Target, the bacterial protein-export chaperone SecB: MKLKLKSTIARKLVLIPSNEVADFENKEDFGFGFSPAFPESESNTFMVIFEAKIKVENTHLLEITYDALFETDEDVNDKFKESCFPEVNAPAIAFPYMRAFISTFLLNAGYEPIMLPSINFSALYNDR

Starting binder, a nanobody: QVQLVESGGGLVQAGGSLRLSCAASGSNSSFFRMGWYRQAPGKQRELVAAILNSDFTIYADSVKGRFTLSRDNAKNTVYLQMNSLKPEDTAVYYCNVQSIGSYWGQGTQVTVSS

Co-folded model of the target and the binder:
Amino acid sequence: MKLKLKSTIARKLVLIPSNEVADFENKEDFGFGFSPAFPESESNTFMVIFEAKIKVENTHLLEITYDALFETDEDVNDKFKESCFPEVNAPAIAFPYMRAFISTFLLNAGYEPIMLPSINFSALYNDR
Amino acid sequence: QVQLVESGGGLVQAGGSLRLSCAASGSNSSFFRMGWYRQAPGKQRELVAAILNSDFTIYADSVKGRFTLSRDNAKNTVYLQMNSLKPEDTAVYYCNVQSIGSYWGQGTQVTVSS
């Protein structure tokens, strides 16, 4: 099974001053989640959706929804959906693109760029 | 340190309903993905349903239309409403919550008799 990252899009991107964020002081500096999303009909494509919140210079909260569209060399069937590919391989391929996007966005917005940490998606999946 | 309290499992006849809940407590961490996995005897653990902070929800095809996942962010609690239960749904159900790390409950048994 081969995965090809076809495109990415920042579907939601919001930078909010800390005084407009409830309970800002107690929030973590970085948190994220992700999920695969599969089309209703049979296809050789699927998406990985990332959602993240990042504190920026302790003065702002960055909220982002980042979608990564993948193409597969075989159909996205039930066996594939239950495999590690959408939960490990795909997010591992896409996450560095989101990292780079966030760093570049912050630089262009006048902030110090933030380098998101490396994520072990295999560990997240296999922690059973 | 995160602790998960699962409840709602048990024995039910086919066609019946159960509601699982999982409350996360401990650290001040926000959980960006919450959900349920299940493992039947002799089978691998499989995703049942997961919900993101935005309420985006994914379901295994085998449970779509029968199971509904929801969350209460104020209580850090996720709920799985299981309707139209089948014997094939018999498994140990595990709560899972994620941020940068992943945390698992001890599991709750769901048994569906024919």

The site centres on the target's strand residues Phe30 to Ala37 and Ile49 to Lys53, with Glu28 in a loop and Glu87 and Leu124 in helices. The nanobody meets it with its three binding loops, CDR1 to CDR3, and some framework residues. Numbering runs sequentially along each chain and follows no antibody scheme. All structures here are predicted, and every binding outcome is computed from them rather than measured.

## Variant 1

Does the binder edit p.Ser102Pro reduce the predicted hold on the target?

Result: Yes, the modelled hold is far weaker than that of the starting design, which remains the current lead. In CDR3, Ser102 rests against target Leu124, but with proline no reliable binding arrangement emerges. Proline restricts the backbone and removes its amide hydrogen, which may distort the loop.

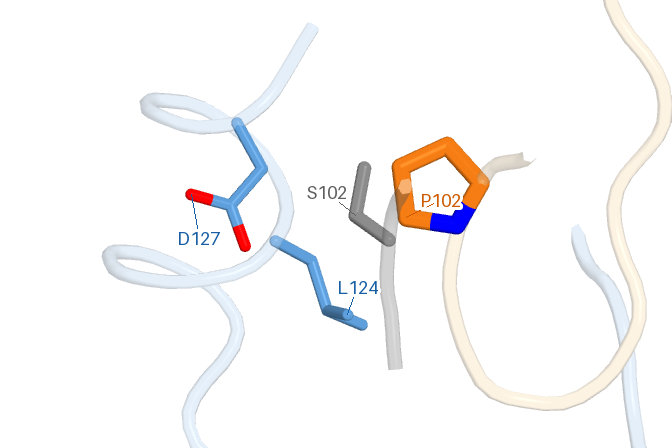
The p.Ser102Pro edit beside target Leu124 and Asp127, with the old side chain gray, the new one orange and target residues blue. The close-ups each come from a single predicted structure, whose polar contacts are dashed; the text counts only contacts that most of the models share.

## Variant 2

Claim: p.Arg33Asn gives a better predicted binder than the current lead. Agree or disagree?

Result: Disagree; it is predicted to bind far worse. Arg33 in CDR1 hydrogen-bonds to the backbone of target Phe34 and forms a salt bridge with target Glu87. The variant cannot be placed with confidence, plausibly because asparagine has neither arginine's reach nor its charge.

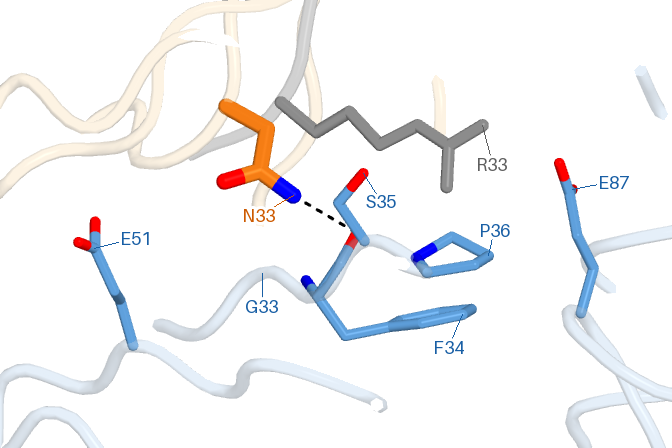
The p.Arg33Asn edit with target Phe34, Glu51 and Glu87.

## Variant 3

How would you rate p.Ser99Ile for its effect on predicted binding?

Result: Very harmful, most likely. Ser99 in CDR3 only grazes target Glu28, Gly31 and Phe32, and isoleucine leaves the docking uncertain. A branched hydrocarbon may sit poorly beside a carboxylate and polar backbone groups.

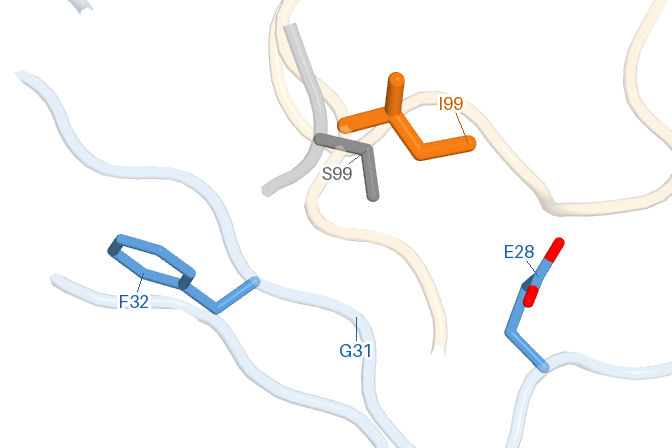
The p.Ser99Ile edit with target Glu28, Gly31 and Phe32.

## Variant 4

Does p.Phe32Trp gain or lose predicted affinity compared with the current lead, and why?

Result: It is predicted to lose a great deal. The binder's Phe32, in CDR1, lies against target Gly31, Phe32, Ala52 and Lys53. Tryptophan is also aromatic, yet yields no convincing complex, suggesting that its larger ring system does not fit this patch.

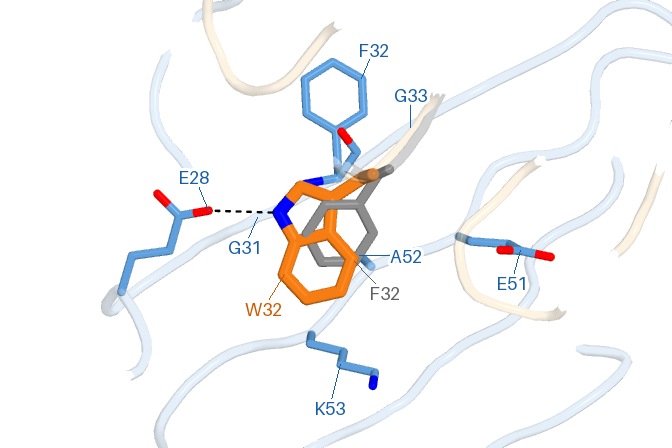
The p.Phe32Trp edit among target Gly31, Phe32, Ala52 and Lys53.

## Variant 5

What is your verdict on p.Asn53Phe: tighter, looser or the same predicted binding?

Result: Much looser, as modelled. Asn53 in CDR2 hydrogen-bonds through its backbone to target Glu51, while the variant has no dependable placement. Phenylalanine could in principle make the same backbone bond, so that contact alone does not explain the loss.

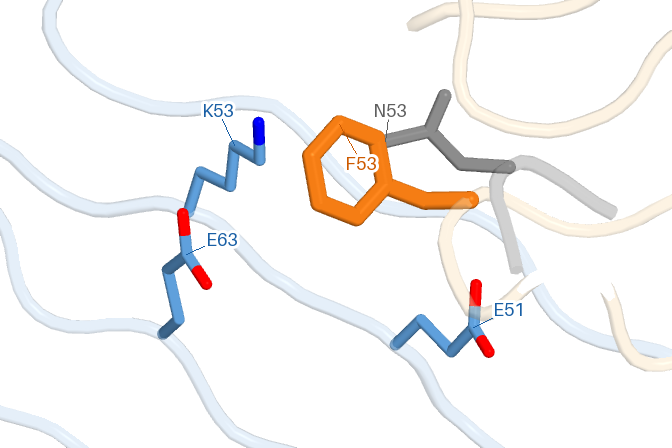
The p.Asn53Phe edit near target Glu51, Lys53 and Glu63.

## Variant 6

Would p.Arg33Gly be expected to hurt how this binder sticks to the target?

Result: Yes, it is predicted to hurt badly. Glycine removes the side chain that reaches target Glu87 and the Phe34 backbone, and no trustworthy complex remains. As with asparagine, lost length and charge are a likely cause.

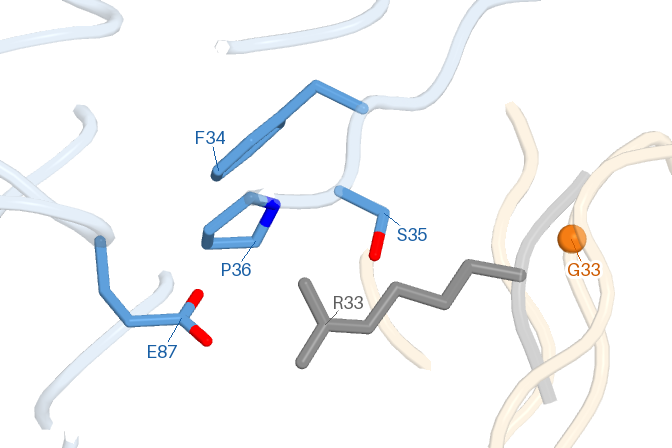
The p.Arg33Gly edit with target Phe34, Ser35, Pro36 and Glu87.

## Variant 7

May I ask whether p.Ser99Arg reduces the binder's predicted hold?

Result: Yes, the computed hold is greatly reduced. Serine's light touch on target Glu28, Gly31 and Phe32 gives way to an unresolved interface. Although arginine could complement the glutamate's charge, it may be too long for the space.

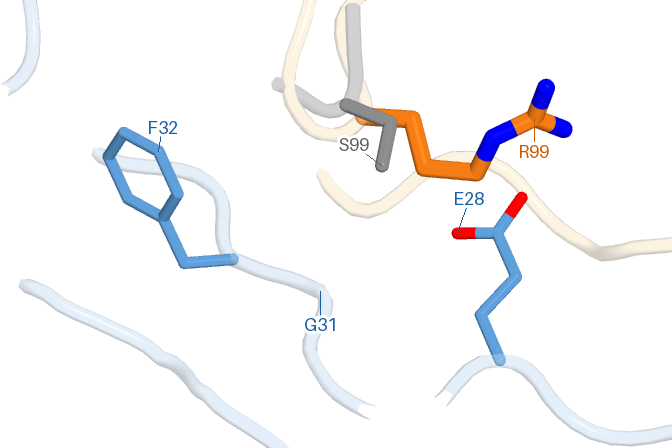
The p.Ser99Arg edit with target Glu28, Gly31 and Phe32.

## Variant 8

Claim: p.Ser99Asn gives a better predicted binder than the current lead. Agree or disagree?

Result: Agree, it is predicted to bind far better. Where serine made only glancing contact, Asn99 hydrogen-bonds to target Glu28 and the backbone of target Phe32. A compact amide seems to supply the polarity isoleucine lacks without arginine's length.

Elsewhere, binder Phe32 gains packing against target Gly33 and Glu51, and binder Leu52 against target Ile49. Binder Ser102 loses its contact with target Leu124, and a potentially repulsive approach between binder Glu46 and target Glu82 disappears. This variant becomes the current lead, carrying Asn99 forward.

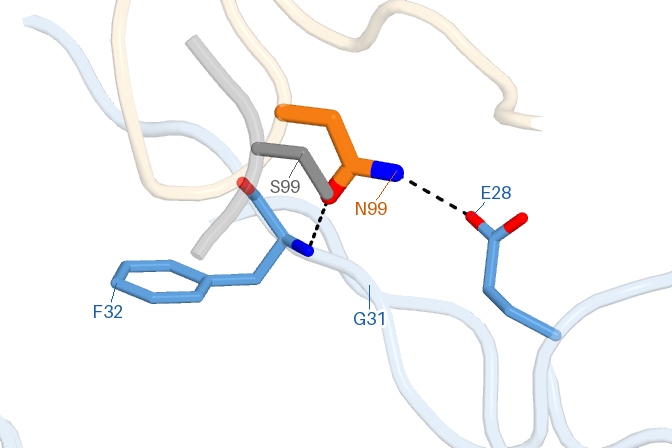
The p.Ser99Asn edit with target Glu28, Gly31 and Phe32.

## Variant 9

How does p.Ser54His rate as a change to the current lead's predicted binding?

Result: Strongly harmful, most likely. Ser54 in CDR2 hydrogen-bonds to target Glu51 through both backbone and side chain. With histidine the binder's position becomes uncertain, perhaps because the ring crowds this close approach.

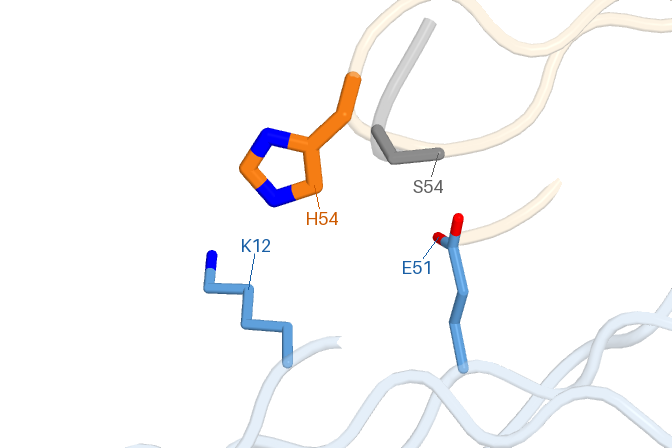
The p.Ser54His variant laid onto the earlier design's pose, near target Lys12 and Glu51.

## Variant 10

Compared with the current lead, is p.Ser54Tyr expected to gain or lose affinity?

Result: Its predicted affinity falls sharply. Serine's hydrogen bonding to target Glu51 is replaced by no credible interface. Tyrosine also offers a hydroxyl, but at the end of a large ring, so bulk is again the likely problem.

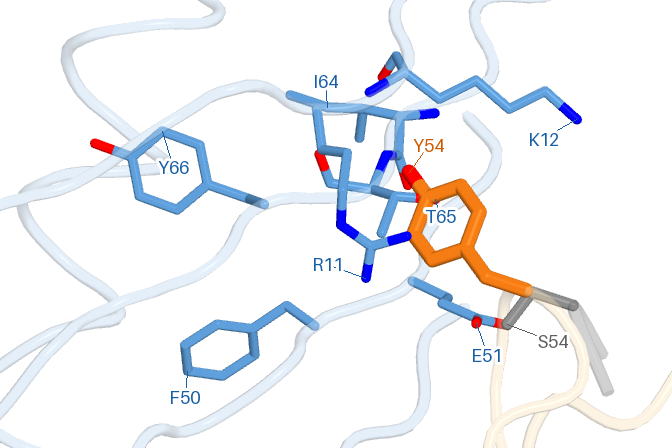
The p.Ser54Tyr variant laid onto the earlier design's pose, near target Lys12, Phe50, Glu51 and Tyr66.

## Variant 11

Tighter, looser or the same: what is the predicted verdict on p.Leu52His?

Result: Far looser, by prediction. Leu52 in CDR2 nestles against target Phe34, Ser35, Ile49 and Glu51, whereas the histidine variant has no well-defined placement. A flat, polar ring is probably a poor substitute for leucine on this partly hydrophobic surface.

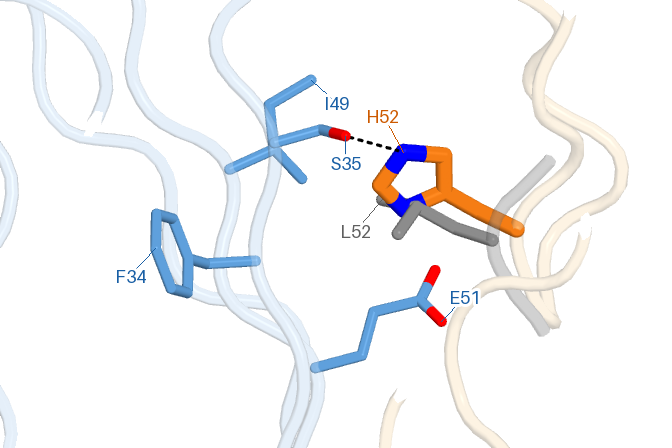
The p.Leu52His edit among target Phe34, Ser35, Ile49 and Glu51.

## Variant 12

Would p.Arg33Ser hurt the binder's modelled grip on SecB?

Result: Yes, it is predicted to hurt severely. In the current lead, Arg33 engages target Phe34 and Glu87 but also lies near the like charge of target Arg128. Serine gives no reliable complex, suggesting that arginine's favorable contacts outweigh any repulsion.

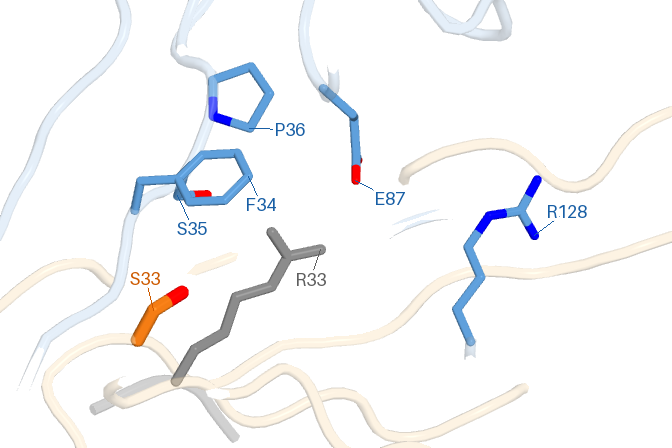
The p.Arg33Ser edit with target Phe34, Glu87 and Arg128.

## Variant 13

Does p.Arg33Thr reduce how well the binder is predicted to hold on?

Result: Yes, the modelled hold is much reduced. Thr33 keeps a hydrogen bond to the target's Phe34 backbone and avoids the like charge of Arg128, but loses the Glu87 salt bridge, and the binder shifts.

Binder Tyr37 now packs against and hydrogen-bonds to target Glu87, and binder Lys43 forms a salt bridge with target Glu82. Meanwhile, binder Phe32 loses target Gly33, and binder Leu52 loses target Phe34 and Ser35. The new contacts apparently cannot make up for the old ones.

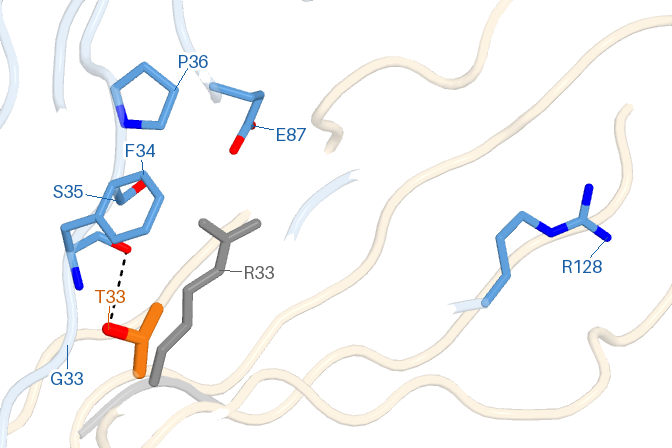
The p.Arg33Thr edit with target Gly33, Phe34, Glu87 and Arg128.

## Variant 14

Claim: p.Leu52Arg improves on the current lead's predicted binding. Agree or disagree?

Result: Disagree; computed binding is far worse. Leucine's packing across target Phe34, Ser35, Ile49 and Glu51 gives way to uncertain docking. Despite the nearby glutamate, both arginine and histidine fare poorly, implying a preference for nonpolar packing here.

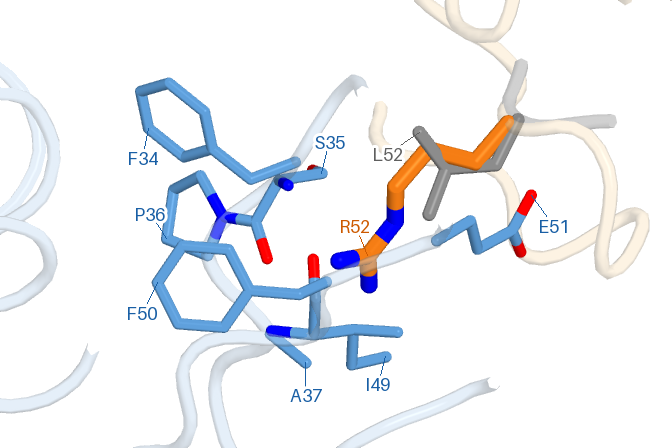
The p.Leu52Arg variant laid onto the earlier design's pose, with target Phe34, Ser35, Ile49 and Glu51.

## Variant 15

How would you rate p.Ser30Trp for its effect on predicted binding?

Result: Beneficial, most likely. Ser30 in CDR1 merely brushes target Glu28. Trp30 spreads across target Lys27, Glu28, Lys53 and Leu61 and hydrogen-bonds to the Glu28 backbone. Its broad ring plausibly suits the leucine and the hydrocarbon stems of the charged residues.

Binder Asn28 gains a backbone-to-backbone hydrogen bond with target Glu28, the backbone of binder Ser29 bonds to target Lys27, and binder Gln98 packs against target Gly33. Binder Leu52 gives up target Phe34, and binder Ile58 gives up target Pro36 and Phe38. This variant becomes the current lead, with Trp30 joining Asn99.

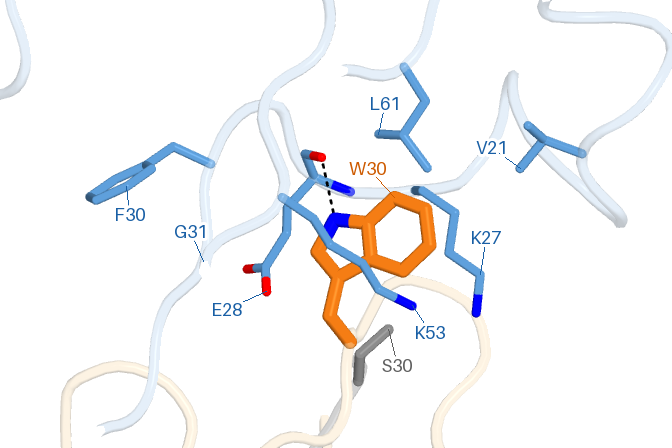
The p.Ser30Trp edit among target Lys27, Glu28, Lys53 and Leu61.

## Variant 16

Does p.Ser54Gly gain or lose predicted affinity against the current lead, and why?

Result: Neither; predicted affinity is about the same, and the current lead keeps Ser54. Glycine loses the side-chain hydrogen bond to target Glu51 but retains the backbone one. The hydroxyl therefore looks dispensable, supporting bulk as the trouble with histidine and tyrosine.

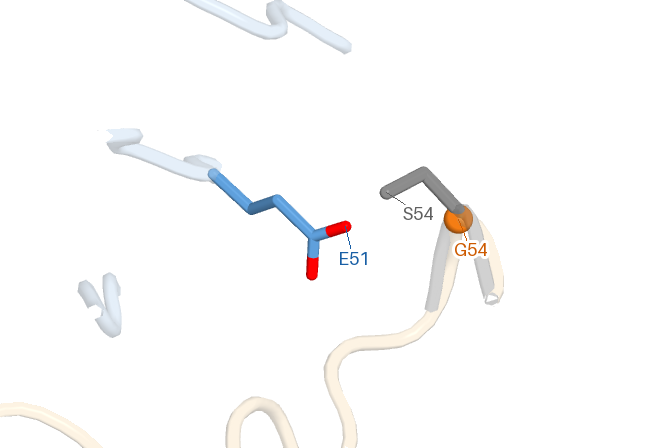
The p.Ser54Gly edit beside target Glu51.

## The design and its target

The best design overall is p.Ser30Trp + p.Ser99Asn, with a confidently modelled interface and far better predicted binding than the start.

Its sequence: QVQLVESGGGLVQAGGSLRLSCAASGSNSWFFRMGWYRQAPGKQRELVAAILNSDFTIYADSVKGRFTLSRDNAKNTVYLQMNSLKPEDTAVYYCNVQNIGSYWGQGTQVTVSS

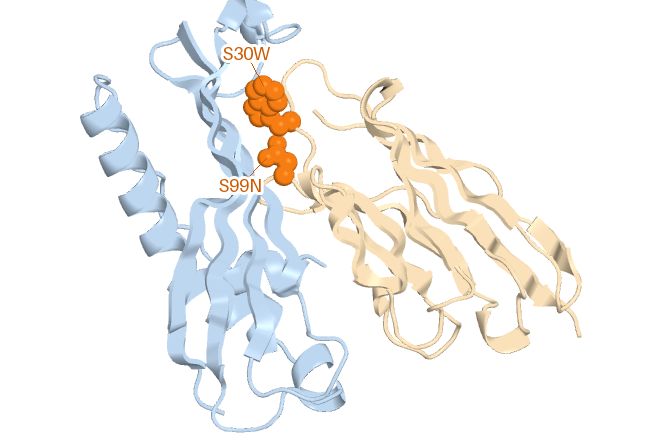
The whole final complex, with the target pale blue, the binder pale orange and the side chains from p.Ser30Trp + p.Ser99Asn as orange spheres.

The predictions favor a binder that hydrogen-bonds along the target's strand backbone and packs closely around it. Binder Arg33 and Gln98 bond to the backbone of target Phe34, while binder Asn99 and Ile100 bond to that of target Phe32, although Gln98 and Ile100 are untested by edits. Binder position 33 appears to need a long, positive side chain that reaches target Glu87, and position 99 a compact amide that also engages target Glu28.

For packing, the predictions favor a large aromatic at binder position 30, phenylalanine at 32 and an aliphatic side chain at 52. A small residue at 54 suits the close approach of the CDR2 backbone to target Glu51. They disfavor short, neutral residues at binder position 33, tryptophan at 32, histidine or arginine at 52, phenylalanine at 53, bulky rings at 54, isoleucine or arginine at 99, and proline at 102.